# Varying a minibinder against a DUF1858 domain-containing protein

The target was a DUF1858 domain-containing protein from Bacilli, and the starting design was a helical minibinder of 74 residues.

Target sequence: MDNVIDFTVPVFKVLEKFPEIKPLLVKAGFKPLTDPKMLNSVGRLVSLNQGAKKINVKPNDLAKQLEWNGYEVKGVTEA

Starting design: SDEEERARLVEEIEQELQATRSPRIKEMLTFAVAKRLFAFFAKYGGAPDVDRLLAEELARILRDLKRAKRALGQ

A model of the two together, with the target as the first chain:
């Protein structure tokens, strides 16, 4: 229905709604998402904003990549 | 089981972070928790007993989080 990715909710919740973006996030630097134990621990606690900051990726750059793939984004923090 | 204990502890940690009243302190504590988990997996991610070790680390994280929130008035 909607294709809005919320950068303020846990990554786990984003991937429940949009499982198809997982390879895109991994390519952008979210390599830990390939480990189910990390997804079910860190991924339940950390948002895309927080994760991008941790891996030194500007949230706006990640948002732009998602927009190029047909998604809208909201809640992106200034980096 | 260790997997069930992990899930329970993650849920409790999530609840403690969400209940933190200051958005600034919540952000700081969330990063601290994430940093410890990244360090844990870097060191023990391939260990045969990783599930037990993770449950133990999460229990320590939860304990430390509650203590930190008390110290910060949260």
């Amino acid at each position: 229905m909607d294709n809005v990715i919320d950068f303020t909710v846990p990554v786990f919740k984003v991937l429940e709604k949009f499982p198809e973006i997982k390879p895109l996030l991994v390519k952008a630097g979210f390599k830990p998402l390939t480990d189910p134990k990390m997804l079910n621990s860190v991924g339940r606690l950390v948002s895309l904003n927080q994760g991008a900051k941790k891996i030194n990726v500007k949230p706006n750059d990640l948002a732009k990549q998602l927009e190029w793939n047909g998604y809208e984004v909201k809640g992106v923090t200034e980096a | 089981s260790d997997e069930e204990e992990r899930a329970r502890l993650v849920e409790e940690i999530e609840q403690e972070l969400q209940a933190t009243r200051s958005p600034r302190i919540k952000e700081m504590l969330t990063f601290a928790v994430a940093k410890r988990l990244f360090a844990f997996f870097a060191k023990y991610g391939g260990a045969p007993d990783v599930d037990r070790l993770l449950a133990e680390e999460l229990a320590r994280i939860l304990r430390d989080l509650k203590r930190a929130k008390r110290a910060l008035g949260q």

On the binder's first helix, V10 lay against target S41, R44 and L45, and I13 also met L45. The second helix ran from T30 and F31, at target Q50, to L37, F38 and F41, which covered a hydrophobic patch formed by target P32, M38 and V42. From the third helix, V50 and D51 engaged target K37.

All structures were models, and all effects on binding were computed from them rather than measured. Each mutant was built on and compared with the best design so far, called the template.

## 1. L17->Q/F38->R

Binder L17, on the first helix, had no stable contact, whereas F38 sat against target P32, M38, V42 and K54. The predicted result was a large loss of binding relative to the template. No reliable pose emerged. A charge probably suited the hydrophobic patch poorly, though losing L17 may also have mattered.

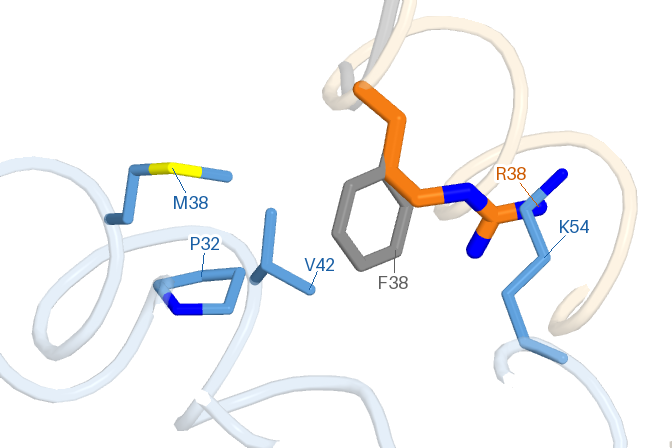
F38->R is overlaid on the earlier pose near target P32, M38, V42 and K54, with the old side chain gray, the new one orange and target residues blue. Each close-up shows one of several predicted models, with close polar atoms joined by dashes; the text follows the consensus of the predictions, so the two can differ.

## 2. L17->P/E27->I/L37->E/D51->E

Binder L17 had no steady partner, E27 grazed target Q50, L37 rested on target V42, and D51 formed a salt bridge with target K37. Modelled binding went down sharply, and the mutant could not be placed with confidence. Proline in a helix and a carboxylate facing valine were both plausible causes.

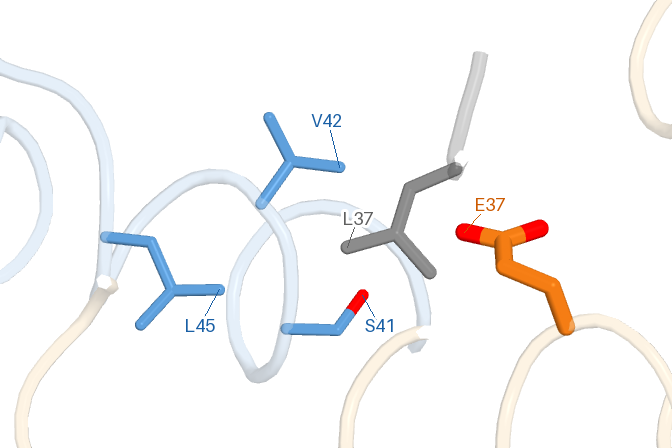
L37->E is overlaid on the earlier pose beside target S41, V42 and L45.

## 3. T30->S/F41->W

Binder T30 touched target Q50, and F41 touched target K37 and M38. The prediction was that this pair reduced binding. S30 only brushed Q50, while W41 met target K31, P32 and M38. Target M38 also traded binder F38 for F40, suggesting that the larger ring disturbed the packing, although neither mutation was tested alone.

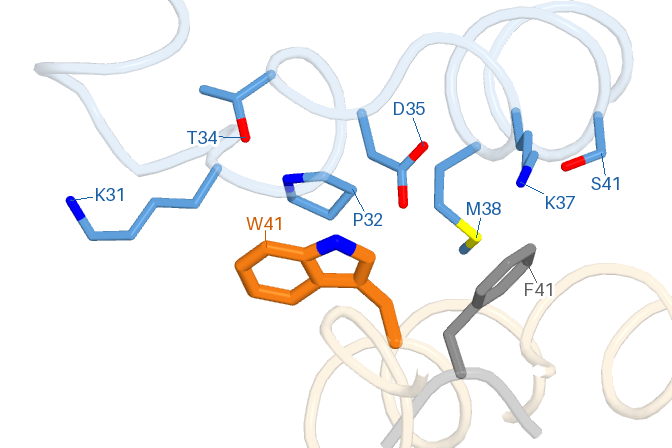
F41->W is shown with target residues including K31, P32, K37 and M38.

## 4. F31->M

Binder F31 lay against target Q50 and K53. Computed binding showed a large gain, and this mutant became the template. M31 kept only the Q50 contact, so the contacts did not explain the improvement. Flexible methionine may have fitted among these long polar side chains more easily than a rigid ring.

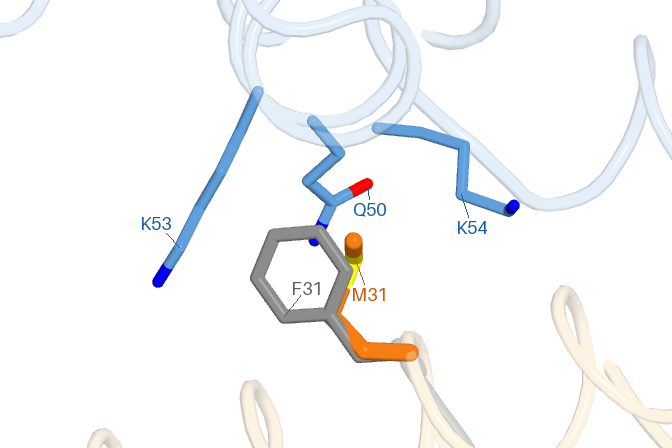
F31->M is shown with target Q50, K53 and K54.

## 5. F41->Y/V50->R

Binder F41 contacted target K37 and M38, and V50 also leaned on K37. Predicted binding fell steeply. Y41 met target P32, D35 and M38 and hydrogen-bonded to T34, while R50 formed a salt bridge with target D35. Among other shifts, binder V10 lost target L45 and binder F38 lost target M38. The new polar bonds may have come at the expense of more valuable hydrophobic packing.

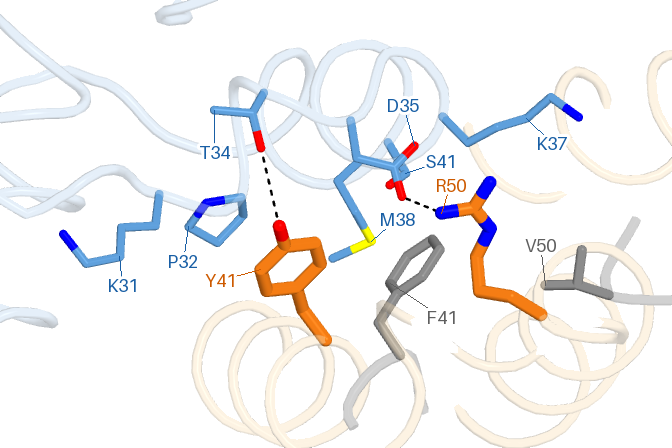
F41->Y/V50->R is shown with target residues including P32, T34, D35, K37 and M38.

## 6. V33->A/F41->I

On the binder's second helix, V33 skimmed target L45, and F41 covered target K37 and M38. The predicted call was weaker binding. I41 kept both partners and binder L37 gained target S41, but A33 and V10 lost target L45, and F38 lost target V42. Branched isoleucine may have been an imperfect substitute for the flat ring.

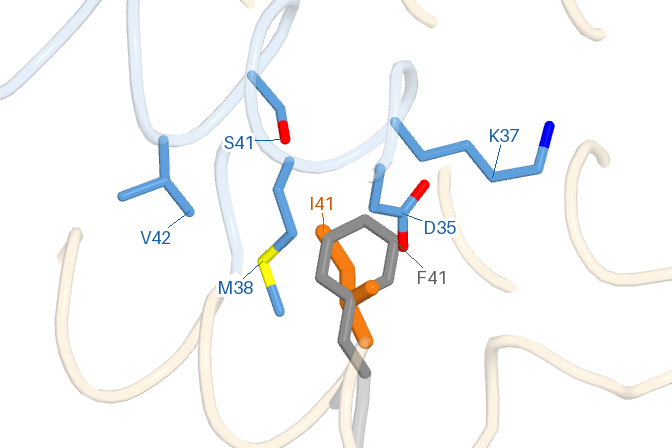
F41->I is shown with target D35, K37, M38, S41 and V42.

## 7. T30->K/M31->S

In the template, T30 lightly touched target L45, V46 and Q50, and M31 rested on Q50. The result was a large predicted loss of binding, with no trustworthy pose. Serine probably gave up methionine's packing, and lysine may have been too long or too charged for its site.

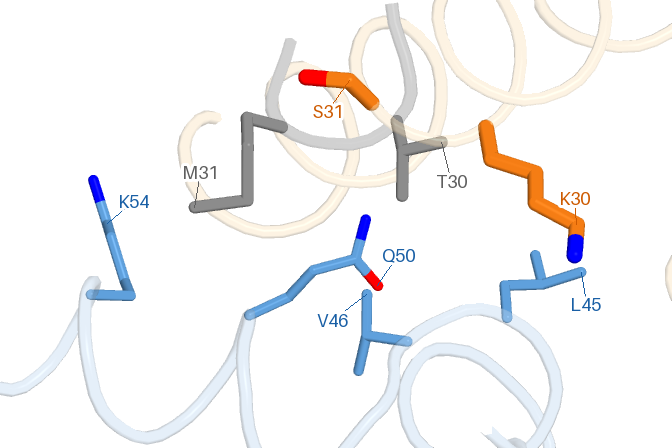
T30->K/M31->S is shown with target L45, V46, Q50 and K54.

## 8. V33->A

Binder V33, at the edge of target L45, was now changed alone. Predicted binding stayed about level, and the template was kept. A33 still grazed L45, while binder L37 again gained target S41 and V10 again lost L45. Since these shifts cost little here, F41->I was the likelier cause of the loss in mutant 6.

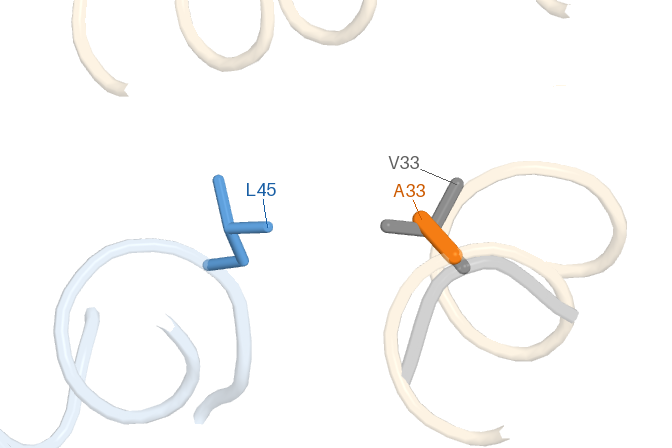
V33->A is shown beside target L45.

## 9. E12->A

Binder E12, on the first helix, had no lasting contact with the target. The mutation was predicted to do essentially nothing to binding and was not kept. A12 found no partner either, consistent with a position outside the interface.

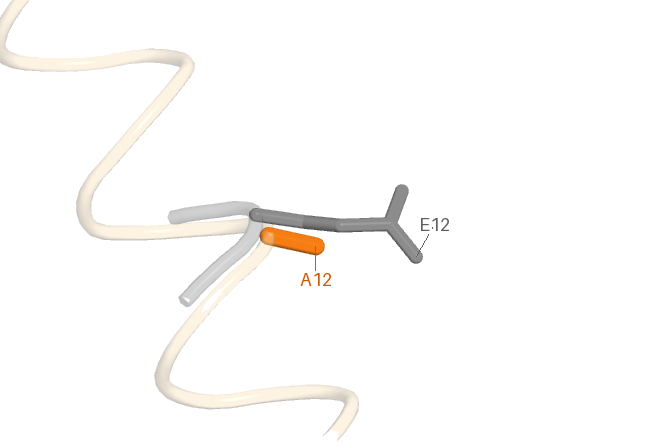
E12->A is shown with no target residue close enough to draw.

## 10. R6->G/E14->R

On the binder's first helix, R6 sat near the like charge of target R44, and E14 brushed target P10, R44 and L45. The computed result was a gain in binding, and both mutations entered the template. G6 made no steady contact, while R14 lay against L45. Relief of charge repulsion and packing by arginine's long side chain could each have helped.

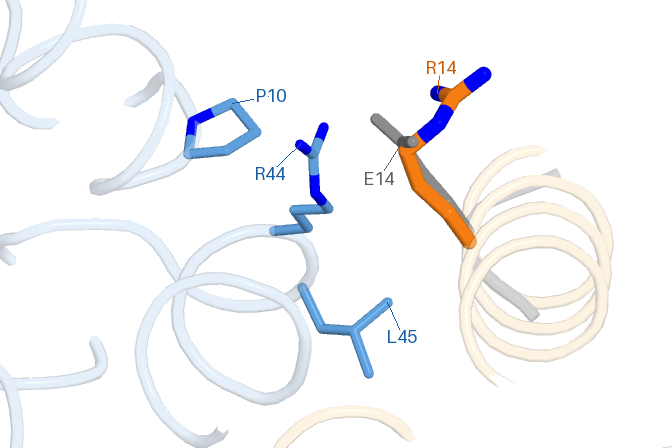
E14->R is shown with target P10, R44 and L45.

## 11. L37->W/F38->W

Binder L37 touched target V42, and F38 touched target P32, M38 and K54. Modelled binding dropped heavily, and no dependable pose was found. Two adjacent tryptophans were probably more bulk than the patch could accommodate, despite their hydrophobic character.

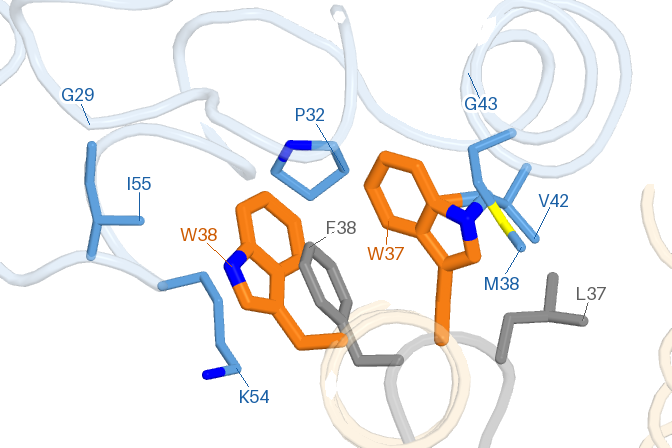
L37->W/F38->W is shown with target residues including P32, M38, V42 and K54.

## 12. E27->Q

Binder E27, on the second helix, lay against target Q50 and hydrogen-bonded to it. The prediction was reduced binding. Q27 preserved both interactions, so the contacts offered no explanation. The negative charge may have been useful near target K53.

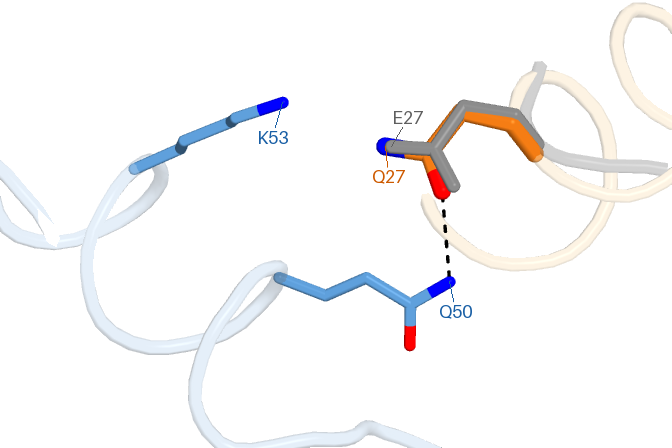
E27->Q is shown with target Q50 and K53.

## 13. K35->Y/F38->W

Binder K35, on the second helix, just reached target K54, while F38 met target P32, M38 and K54. Predicted binding was on a par with the template, which was retained. Y35 settled against K54, and W38 added target I55 to the old partners. Tryptophan could thus fit at 38 in this setting, pointing to L37->W or the combined bulk as the trouble in mutant 11.

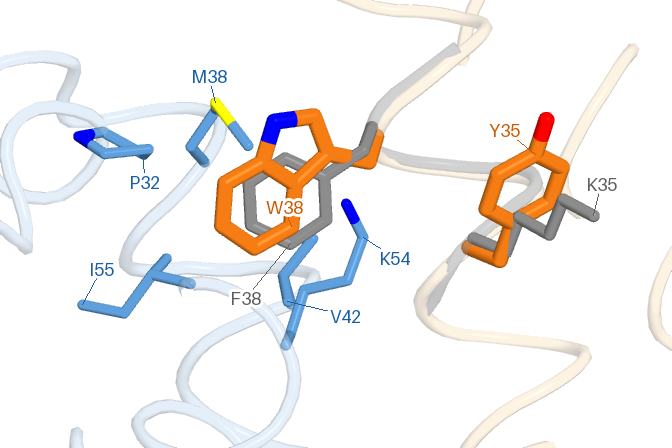
K35->Y/F38->W is shown with target P32, M38, V42, K54 and I55.

## 14. E12->A

Binder E12, still without a target partner, was changed again, now on the template carrying G6 and R14. Computed binding stayed put, and so did the template. A12 remained clear of the target, as in mutant 9.

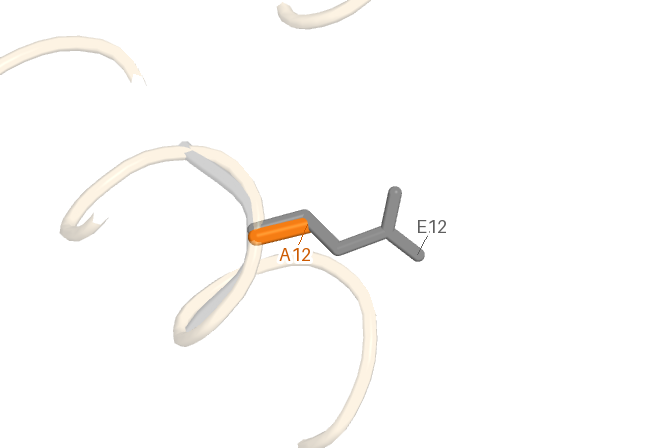
E12->A is shown without target residues, none being near enough to draw.

## 15. E3->R/V10->S/I13->V/K35->Q

Binder V10 contacted target S41, R44 and L45, and I13 shared L45. Binder E3 had no steady partner, and K35 grazed target K54. The predicted call was much weaker binding. S10 and V13 lost their hold, R3 came near the like charge of target K37, and Q35 hydrogen-bonded to K54. Lost packing and added repulsion probably outweighed the new bond.

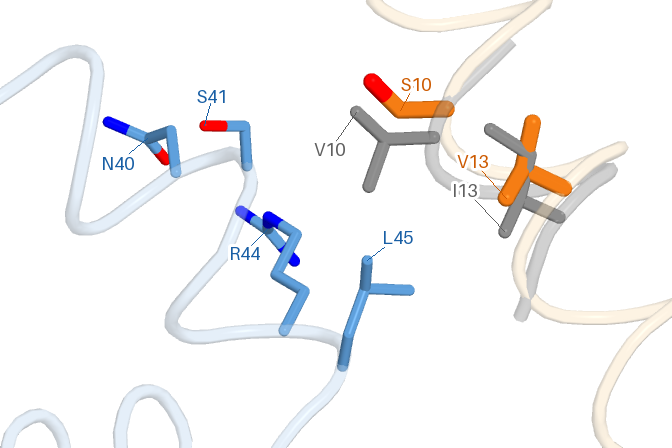
V10->S/I13->V is shown with target N40, S41, R44 and L45.

## 16. E12->A/S22->N/K35->D/A59->R

Binder E12, loop residue S22 and third-helix A59 made no stable target contacts, and K35 lightly touched target K54. The result was a predicted gain in binding, and all four mutations joined the template. Of these, only D35 engaged the target, lying against K54 and forming a salt bridge. Charge reversal beside that lysine was the likeliest reason, though it was not tested alone.

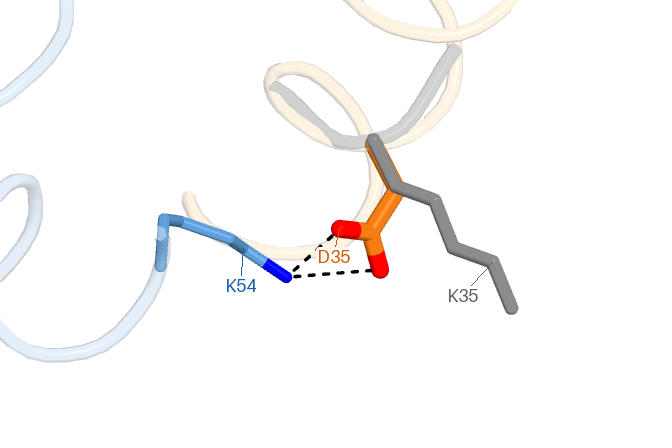
K35->D is shown beside target K54.

## 17. R14->D/E27->Y/A34->W/D51->W

Binder R14 rested on target L45, E27 hydrogen-bonded to target Q50, second-helix A34 skimmed target V46 and K54, and D51 paired with target K37. Predicted binding went far down, leaving no credible pose. Tryptophan at 34 may have crowded the interface, while the other mutations put established contacts at risk.

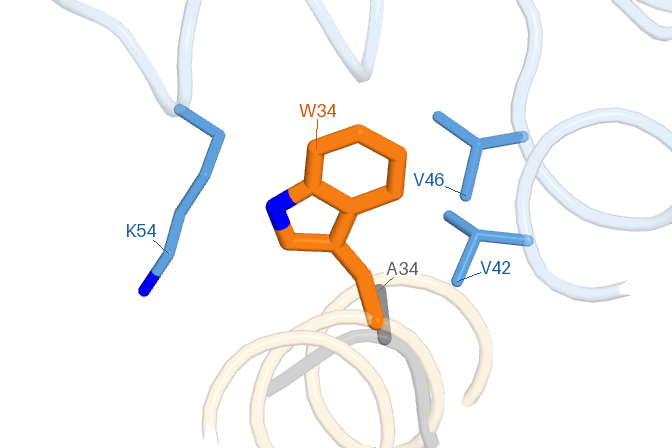
A34->W is shown with target V42, V46 and K54.

## The final design and what the target favored

The best design was mutant 16, carrying R6->G/E12->A/E14->R/S22->N/F31->M/K35->D/A59->R relative to the start. It was predicted to bind far better than the starting design, and its interface was modelled with confidence.

Final sequence: SDEEEGARLVEAIRQELQATRNPRIKEMLTMAVADRLFAFFAKYGGAPDVDRLLAEELRRILRDLKRAKRALGQ

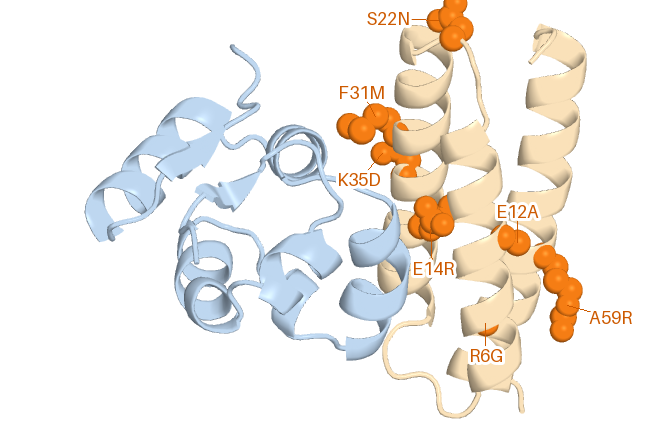
The final complex is shown with the target pale blue, the binder pale orange and side chains that differ from the start as orange spheres.

The predictions favored a hydrophobic center, with binder V10 and I13 on target L45, and binder L37, F38 and F41 over target P32, M38 and V42. Phenylalanine fared best at 41, while 38 accepted tryptophan in one pairing. The clearest single preference was methionine over phenylalanine at 31, which in the final model touched target Q50, K53 and K54.

Around that center, the predictions favored acidic binder residues: E27 at target Q50, D35 at target K54 and D51 at target K37. Binder R14, lying on target L45, was also part of a favorable pair of mutations. Judging mostly from combined mutations, the things to avoid were charges at 37 and 38, adjacent tryptophans there, smaller side chains at 10 and 13, positive charges at 3 and 6, and polar bonds gained at the cost of hydrophobic packing.